Substitutions in an antibody Fv against a DUF4268 domain-containing protein

The starting design is an antibody Fv that sits across several strands and adjoining loops of its target, a DUF4268 domain-containing protein, with both the heavy and light chains in contact. All structures here are computed models of the complex, and all binding outcomes are predictions drawn from them, not measurements.

Target sequence: MSHMPILDSFRHWMQQEQKWLQRSCITTEERKQDDTLCNDDSFEPFIGYIHESKKAIGQVTLWVSRQMEFEVINLATEERLLWTYVEQIEEQEASFKKILEPYFDALQSGDKV

Starting design: VH: QVQLQESGPGLVKPSETLSLTCTVSGFTSKIYRIHWVRQAPGKGLEWLGVITASENTYYNTPFTSRLTISVDTSKNQFSLKLSSVTAADTAVYYCARRDLGFSIHWGQGTLVTVSS VL: EIVLTQSPDFQSVTPKEKVTITCRASQSVDIYLHWYQQKPDQSPKLLIKHASVLLSGIPSRFSGSGSGTDFTLTINSLEAEDAATYYCQQDNEYPETFGQGTKLEIK

The predicted pose of the binder on its target:
């Protein structure tokens, strides 16, 4: 049994979205957590992804505390297109797609949303 | 595990060029910025400039004619050169790496003294 | 260039008291205002990013608020280890700028 069900849910959802993301020419890379921080008081488990389109690059992080943060940068101009912080996502809401809609919109357009 | 280490001479003569290197390890991201910040003794933090992953540079206005920030990507080494230094350039110099999500890592800083 | 003005410049405080530090920007920086703590002979340490987001590992007695031009860092119950100099920083536009700093000392 996983000790981090919200992170497992997000990983599973991201796996389900891979066909759509690939058709949209958006690559996905899971971000590795730095092992040297395991003994640090500040350590908190997370799952993260880096997404890259032809126009933009994005990063999304979900912590075990159910905080989520995401950001999108235009690849050519390096302009910040989007930054969002969600203090706590609801466990029963199957809305990763809804929450991340502006994130993927910015990745596809390369414009502020 | 991102680690930054500044290095360079601790003493520079007036009118000469201050030259520092920042060696960065523990890469985790394609998008990052290397900032240079200094702090004169007993004074506040002063932003000097930045180089981006695309090697674009931006300099603080008073330094645009004297400051050069560059990178050797094969060595993950970032350089700061400040020409025509005076005693006013005596400071602790920091490099800092800022990644996406405003994740920031500072070097330990290195004191550079400008004195004849 | 965006000027950040902190208040106060210096404050001597008693442990367990609430401390409030303000940062005022000469023009809007939206929410792109960050707070650092610096102890003597140490590198700056990020406490709060984007006005109000507390970093992991930072004690919950620290909080930040504000947007636009007026920002506040609050320490709700001061501890002895909180004696340090505090800086606000903006990255809404280049050149990035820091406030002049606020030094907190323990009475």
């Amino acid at each position: 049994m996983s000790h981090m069900p919200i992170l497992d849910s997000f990983r599973h959802w991201m796996q389900q979205e891979q066909k759509w993301l690939q058709r949209s020419c958006i690559t996905t890379e899971e971000r590795k957590q730095d092992d040297t921080l395991c003994n640090d008081d500040s350590f908190e488990p997370f799952i993260g992804y880096i997404h890259e389109s032809k126009k933009a690059i994005g990063q999304v992080t979900l912590w075990v505390s159910r905080q989520m943060e995401f950001e999108v940068i235009n690849l050519a101009t390096e302009e910040r297109l989007l930054w969002t912080y969600v203090e706590q996502i609801e466990e029963q809401e199957a809305s990763f797609k809804k929450i991340l809609e502006p994130y993927f919109d910015a990745l596809q357009s390369g414009d502020k949303v | 595990q991102v680690q930054l280490q500044e290095s360079g001479p601790g003493l520079v003569k007036p009118s000469e060029t201050l030259s520092l290197t920042c060696t960065v390890s523990g890469f985790t991201s394609k998008i990052y910025r290397i900032h240079w910040v200094r702090q004169a003794p007993g004074k506040g933090l002063e932003w000097l400039g930045v180089i981006t992953a695309s090697e674009n540079t931006y300099y603080n206005t008073p330094f645009t004619s004297r400051l050069t920030i560059s990178v050797d990507t094969s060595k993950n080494q970032f350089s700061l050169k400040l020409s025509s230094v005076t005693a006013a350039d005596t400071a602790v110099y920091y490099c800092a790496r800022r990644d996406l999500g405003f994740s920031i890592h500072w070097g330990q800083g290195t004191l550079v003294t400008v004195s004849s | 260039e965006i000027v950040l003005t902190q208040s106060p410049d210096f404050q001597s405080v008693t442990p367990k008291e609430k401390v409030t530090i303000t940062c005022r920007a000469s023009q809007s920086v939206d929410i792109y205002l960050h707070w650092y703590q610096q102890k003597p002979d140490q590198s700056p340490k990020l406490l709060i990013k984007h006005a109000s987001v507390l970093l992991s590992g930072i004690p919950s007695r620290f909080s930040g608020s504000g947007s636009g031009t007026d920002f506040t860092l609050t320490i709700n119950s001061l501890e002895a280890e909180d004696a340090a100099t505090y800086y606000c920083q903006q990255d809404n536009e280049y050149p990035e700028t820091f406030g002049q700093g606020t030094k907190l000392e323990i009475k």

Residues are numbered sequentially along each chain, not by an antibody scheme. Heavy Thr52, Ser54 and Asn56 hydrogen bond to target Glu78, and heavy Arg33 bonds to its backbone. Heavy Lys30 forms a salt bridge with target Glu52, and heavy Ile31 rests on target Ile57. In CDR-H3, heavy Leu100 lies against target Gln59 and Ile73, while the backbone of heavy Gly101 bonds to target Glu71. Light Ile31, His50 and Val53 gather around target Trp83, light Tyr32 and Asp91 meet target Arg80, and light Lys49 pairs with target Glu69.

The first design carries light I31V in CDR-L1, and one would expect it to bind more tightly than the starting design. Valine keeps the branched, nonpolar character of isoleucine with one carbon fewer. Both rest against target Trp83, so the contacts do not explain the gain. This variant becomes the parent sequence, the best design so far and the one on which further substitutions are made.

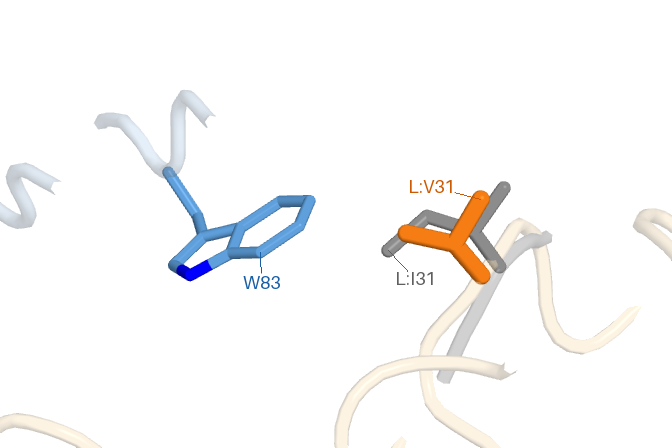
Light I31V beside target Trp83, with the old side chain in gray, the new one in orange and the target in blue. Each close-up shows one of several predicted models, with close polar atoms joined by dashes; only those that persist from model to model count as bonds in the text.

The light Y32L variant, changed at the next position in CDR-L1, is predicted to lose a great deal of affinity. Tyrosine lies against target Arg80, whereas leucine hardly reaches it. A flat ring probably suits the planar guanidinium group of arginine better than a branched aliphatic side chain does. The parent sequence keeps its tyrosine.

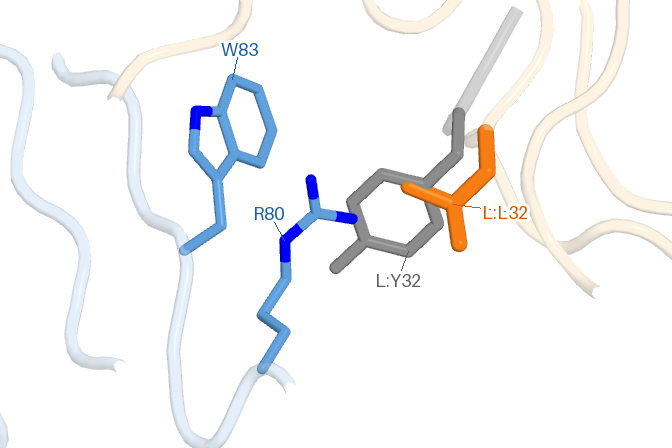
Light Y32L with target Arg80 and Trp83.

For light Y32Q, at the same position, the predicted effect on binding is unfavorable. Glutamine replaces the packing against target Arg80 with a hydrogen bond, and the salt bridge from light Asp91 to that arginine disappears. The new bond apparently does not repay those losses, and the substitution is dropped.

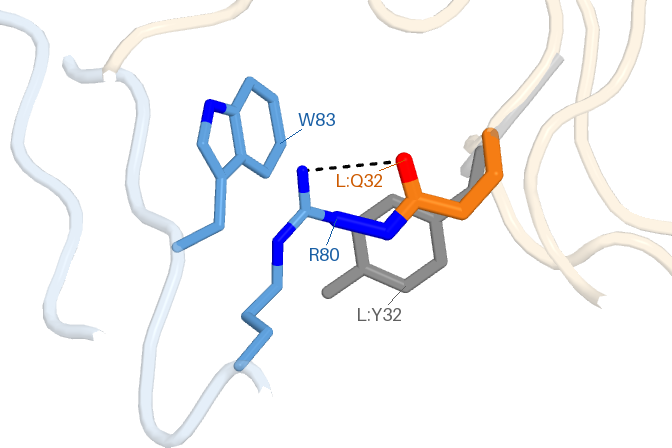
Light Y32Q with target Arg80 and Trp83.

The heavy L100I variant in CDR-H3 is expected to bind about as well as the parent sequence. Leucine covers target Ile57, Gln59 and Ile73, and isoleucine meets these along with target Gly58 and Glu71. This stretch of strands seems to accept either isomer, with no evident benefit from the wider contact. Leucine stays.

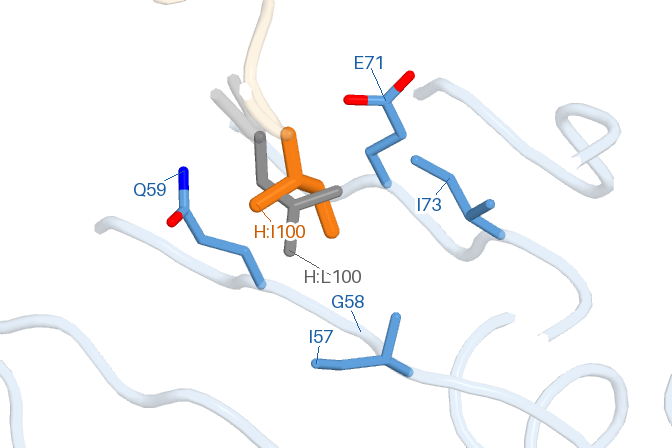
Heavy L100I among target Ile57, Gly58, Gln59, Glu71 and Ile73.

With heavy I31L in CDR-H1, one would expect binding about as tight as that of the parent sequence. The side chain stays on target Ile57 and exchanges target Leu75 for Ile73. Trading one nonpolar neighbor for another plausibly comes out even, and the parent sequence is unchanged.

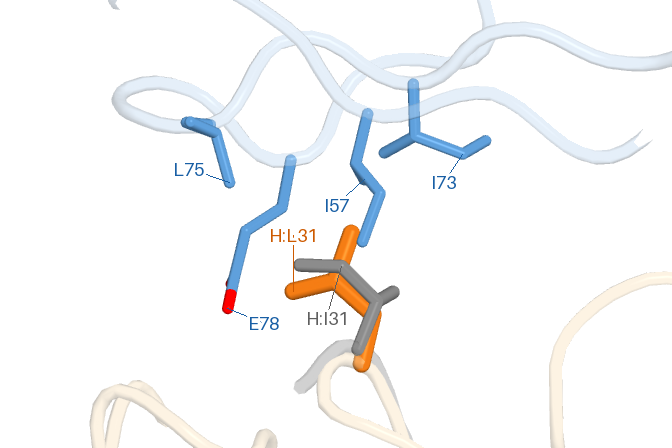
Heavy I31L with target Ile57, Ile73, Leu75 and Glu78.

The light K49H variant, a framework change, loses predicted affinity. Lysine forms a salt bridge with target Glu69, but histidine only grazes target Glu69 and Trp83, and neighboring light His50 loses its hydrogen bond to that tryptophan. Histidine is shorter and mostly uncharged at neutral pH, which likely makes it a poor partner for the glutamate. Lysine is retained.

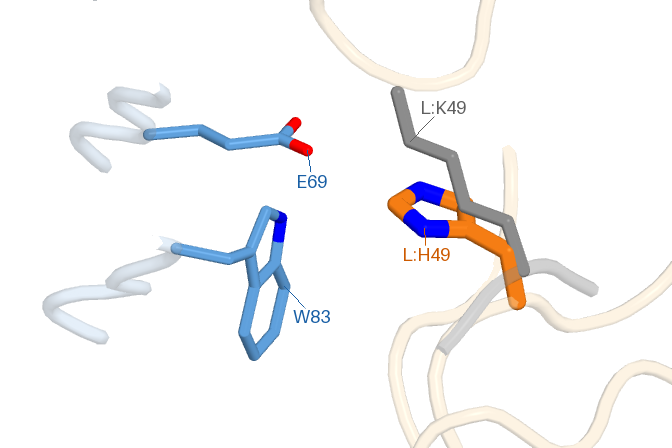
Light K49H with target Glu69 and Trp83.

Light N92E in CDR-L3 comes next, and its computed effect on binding is neutral. Asparagine and glutamate alike make only glancing contact with target Arg80. The added negative charge forms no salt bridge, which may be why it changes so little. It is not carried forward.

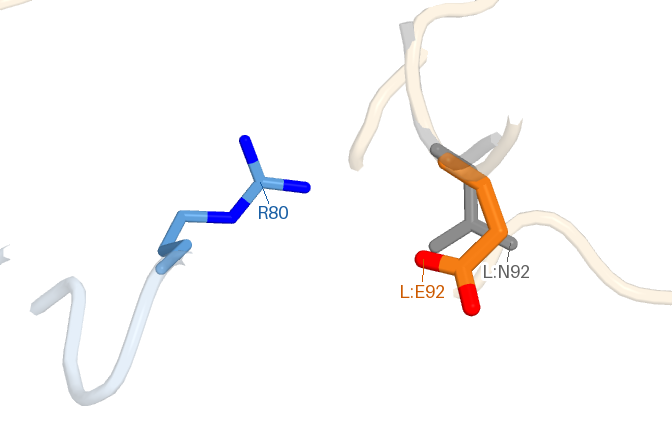
Light N92E near target Arg80.

A design combining light H50S in CDR-L2 with light N92Q is predicted to bind far less tightly than the parent sequence. Before the change, light His50 both packs against and hydrogen bonds to target Trp83, while light Asn92 just brushes target Arg80. The variant cannot be placed reliably on the target, so its contacts are unknown. Loss of the histidine ring is the likelier cause, since light position 92 tolerates glutamate, but the pair does not isolate it. Neither substitution is kept.

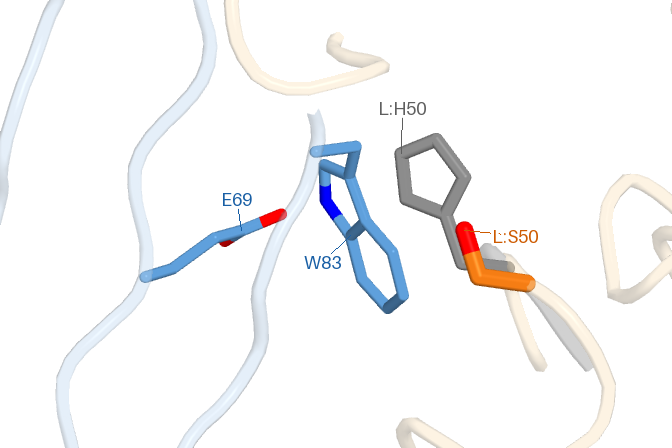
Light H50S with target Glu69 and Trp83.

One would expect heavy A53Y, in CDR-H2, to tighten binding relative to the parent sequence. Alanine scarcely reaches target Glu78, whereas tyrosine settles against both target Glu78 and Ile73. Heavy Ser54 gives up a backbone hydrogen bond to the glutamate, but the surface covered by the large ring appears to outweigh that. This design becomes the parent sequence, with light I31V still in place.

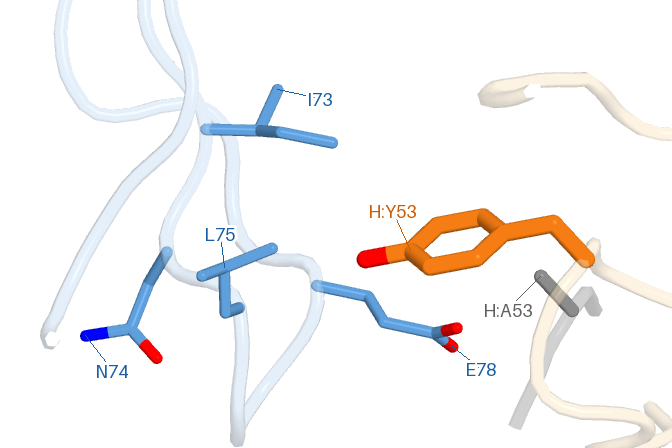
Heavy A53Y with target Ile73, Asn74, Leu75 and Glu78.

The variant pairing heavy R33E in CDR-H1 with light Y32Q loses affinity in the model. Heavy Arg33 bonds to the backbone of target Glu78, while the glutamate replacing it holds no lasting contact. Light Gln32 again trades packing on target Arg80 for a hydrogen bond. Elsewhere, heavy Tyr53 leaves target Ile73 and bonds to the backbone of target Leu75, and light Ser56 bonds to that of target Ser42. An acid near target Glu78 may be unwelcome, but light Y32Q is unfavorable alone, so the cost of the charge reversal is uncertain. Both are set aside.

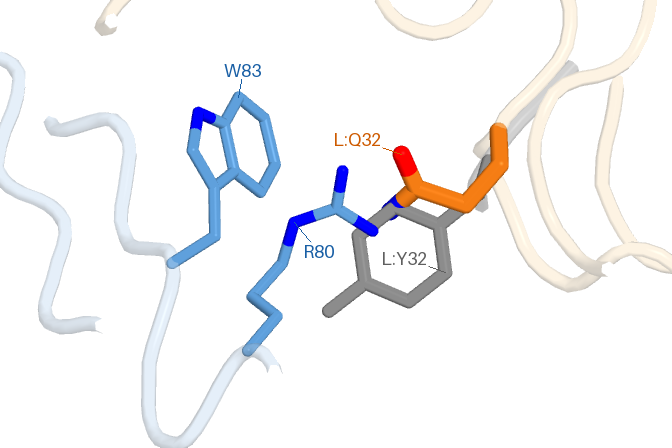
Light Y32Q, one of the paired substitutions, with target Arg80 and Trp83.

For heavy Y53V, the prediction for binding is unfavorable. Valine bonds to target Glu78 through its backbone but lacks the ring's packing on target Ile73 and Glu78. Heavy Ser54 regains its backbone bond to the glutamate as heavy Asn56 loses its own hydrogen bond there. Heavy Ile31 and Leu100 pick up contacts with target Leu75 and Ile57, respectively, yet these shifts seem not to replace the larger side chain. Tyrosine remains.

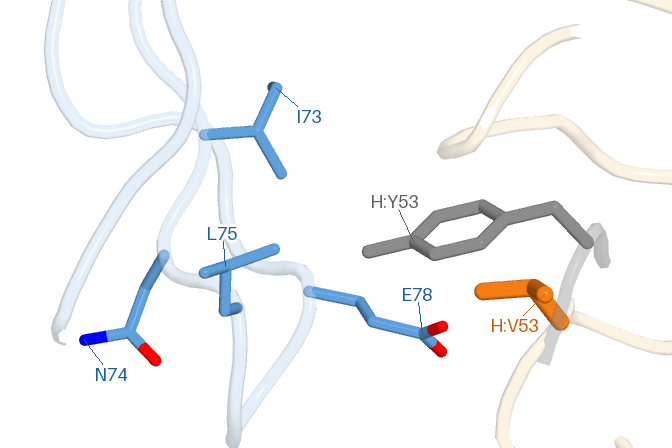
Heavy Y53V with target Ile73, Asn74, Leu75 and Glu78.

The light D91Q variant in CDR-L3 is expected to bind less tightly than the parent sequence. The aspartate's salt bridge with target Arg80 gives way to a backbone hydrogen bond, and heavy Tyr53 comes off target Ile73. This suggests that the arginine is better served by a negative charge here than by a neutral amide. Aspartate is kept.

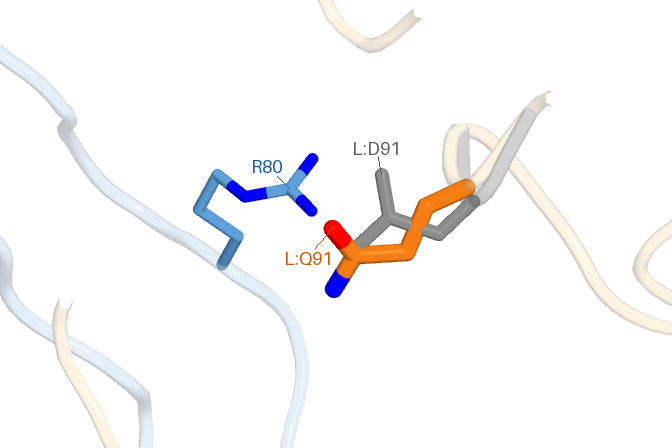
Light D91Q beside target Arg80.

With heavy N56V and heavy Y58S together in CDR-H2, one would expect binding much like that of the parent sequence. Valine cannot make the asparagine's hydrogen bond to target Glu78, and serine loses the tyrosine's faint contact with it. Light Tyr32 gains packing on target Trp83, while heavy Tyr53 loses it on target Ile73. The glutamate's other partners may make these two dispensable, or the effects may cancel. The parent sequence stands.

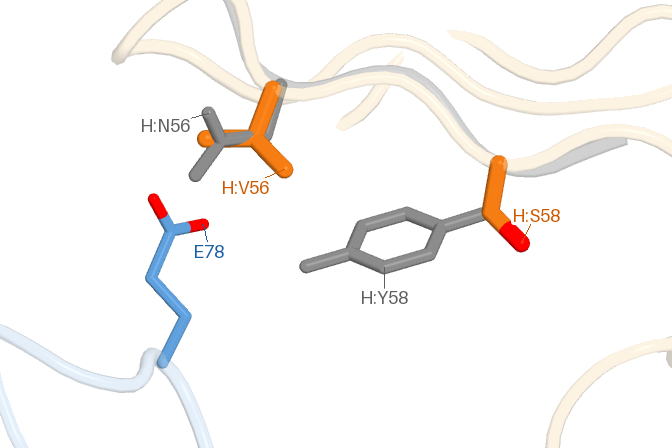
Heavy N56V and Y58S around target Glu78.

The variant with heavy G101L in CDR-H3 and light Y32H gains predicted affinity. Leucine preserves the glycine's backbone bond to target Glu71 and adds a side chain that lies across target Gln59, Glu69, Phe70 and Glu71. Histidine keeps a ring against target Arg80, hydrogen bonds to it and also meets target Trp83. Heavy Tyr53 gains packing on target Leu75 and a bond to its backbone, while heavy Leu100 loses its backbone bond to target Gln59. Filling space over the strands and giving the arginine a polar ring could each help, but their shares cannot be separated. Both enter the parent sequence.

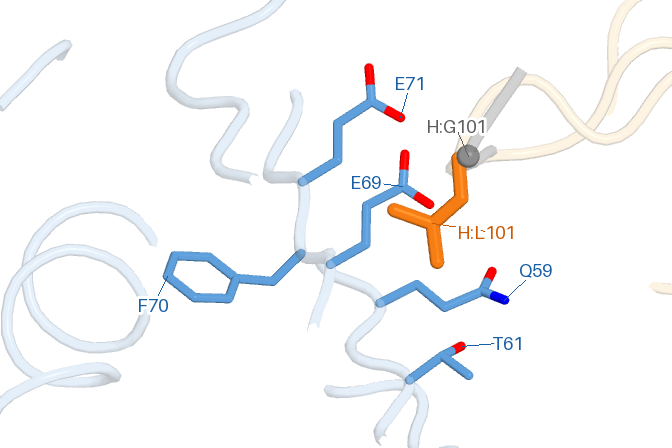
Heavy G101L with target Gln59, Thr61, Glu69, Phe70 and Glu71.

A design with heavy Y53S and heavy L101Y is predicted to bind much less tightly than this parent sequence. Serine hydrogen bonds to target Glu78 but gives up the packing on target Ile73, Leu75 and Glu78 and the bond to the Leu75 backbone. Heavy Tyr101 keeps the leucine's contacts and adds hydrogen bonds to target Gln59, Val60, Thr61 and Glu69. Heavy Ser54 gains a bond to target Glu78, heavy Asn56 and Tyr58 lose theirs, and light His32 leaves target Trp83. Removing heavy Tyr53 plausibly hurts, as the valine variant suggests, though heavy Tyr101 may carry its own cost despite the added bonds. Neither is adopted.

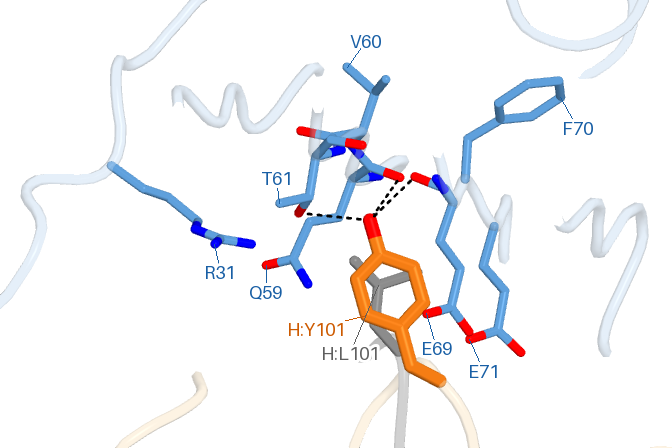
Heavy L101Y with target Arg31, Gln59, Val60, Thr61, Glu69, Phe70 and Glu71.

One would expect the light H50I variant to bind more weakly than the parent sequence. Isoleucine still lies against target Trp83 but cannot form the histidine's hydrogen bond. Light Val31 and Val53 lose their packing on the tryptophan as heavy Phe102 gains it, and heavy Tyr58 loses its bond to target Glu78. Nonpolar bulk alone seems insufficient here, and histidine stays.

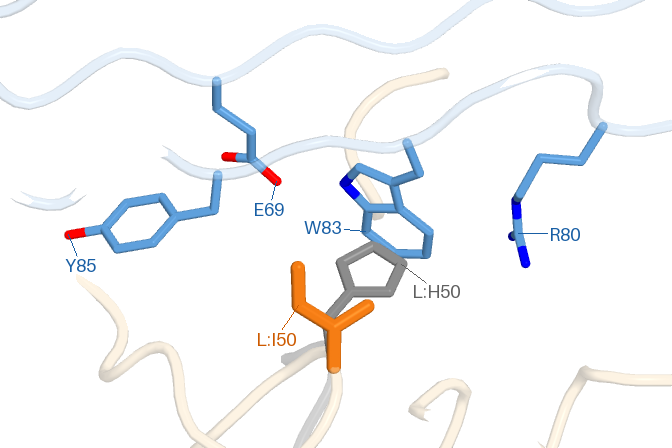
Light H50I with target Glu69, Arg80, Trp83 and Tyr85.

The best design overall carries heavy A53Y and G101L with light I31V and Y32H. It is predicted to bind far better than the starting design, and its interface is modeled with confidence.

Final design: VH: QVQLQESGPGLVKPSETLSLTCTVSGFTSKIYRIHWVRQAPGKGLEWLGVITYSENTYYNTPFTSRLTISVDTSKNQFSLKLSSVTAADTAVYYCARRDLLFSIHWGQGTLVTVSS VL: EIVLTQSPDFQSVTPKEKVTITCRASQSVDVHLHWYQQKPDQSPKLLIKHASVLLSGIPSRFSGSGSGTDFTLTINSLEAEDAATYYCQQDNEYPETFGQGTKLEIK

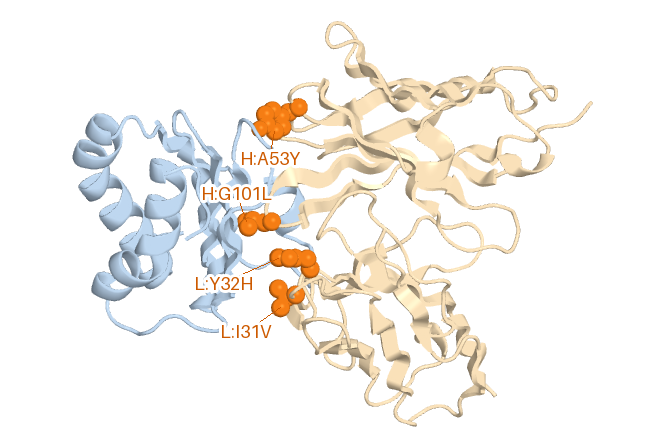
The final complex, with the target in pale blue, the binder in pale orange and the side chains that differ from the start as orange spheres.

Against this target, the predictions favor a light chain that matches charges and supplies rings: Lys49 for target Glu69, Asp91 and a flat ring at light position 32 for target Arg80, and hydrogen-bonding His50 with small, nonpolar Val31 for target Trp83. On the heavy chain they favor a large aromatic at position 53, over target Ile73, Leu75 and Glu78, and leucine at position 101, although its support comes only in combination with light His32. Heavy positions 31 and 100 accept leucine or isoleucine, and light 92 and the heavy 56 and 58 pair show some latitude. The predictions argue against removing the charges at light 49 and 91, or replacing the rings at light 32, light 50 and heavy 53 with aliphatic or small polar side chains, even when the replacement brings a new hydrogen bond.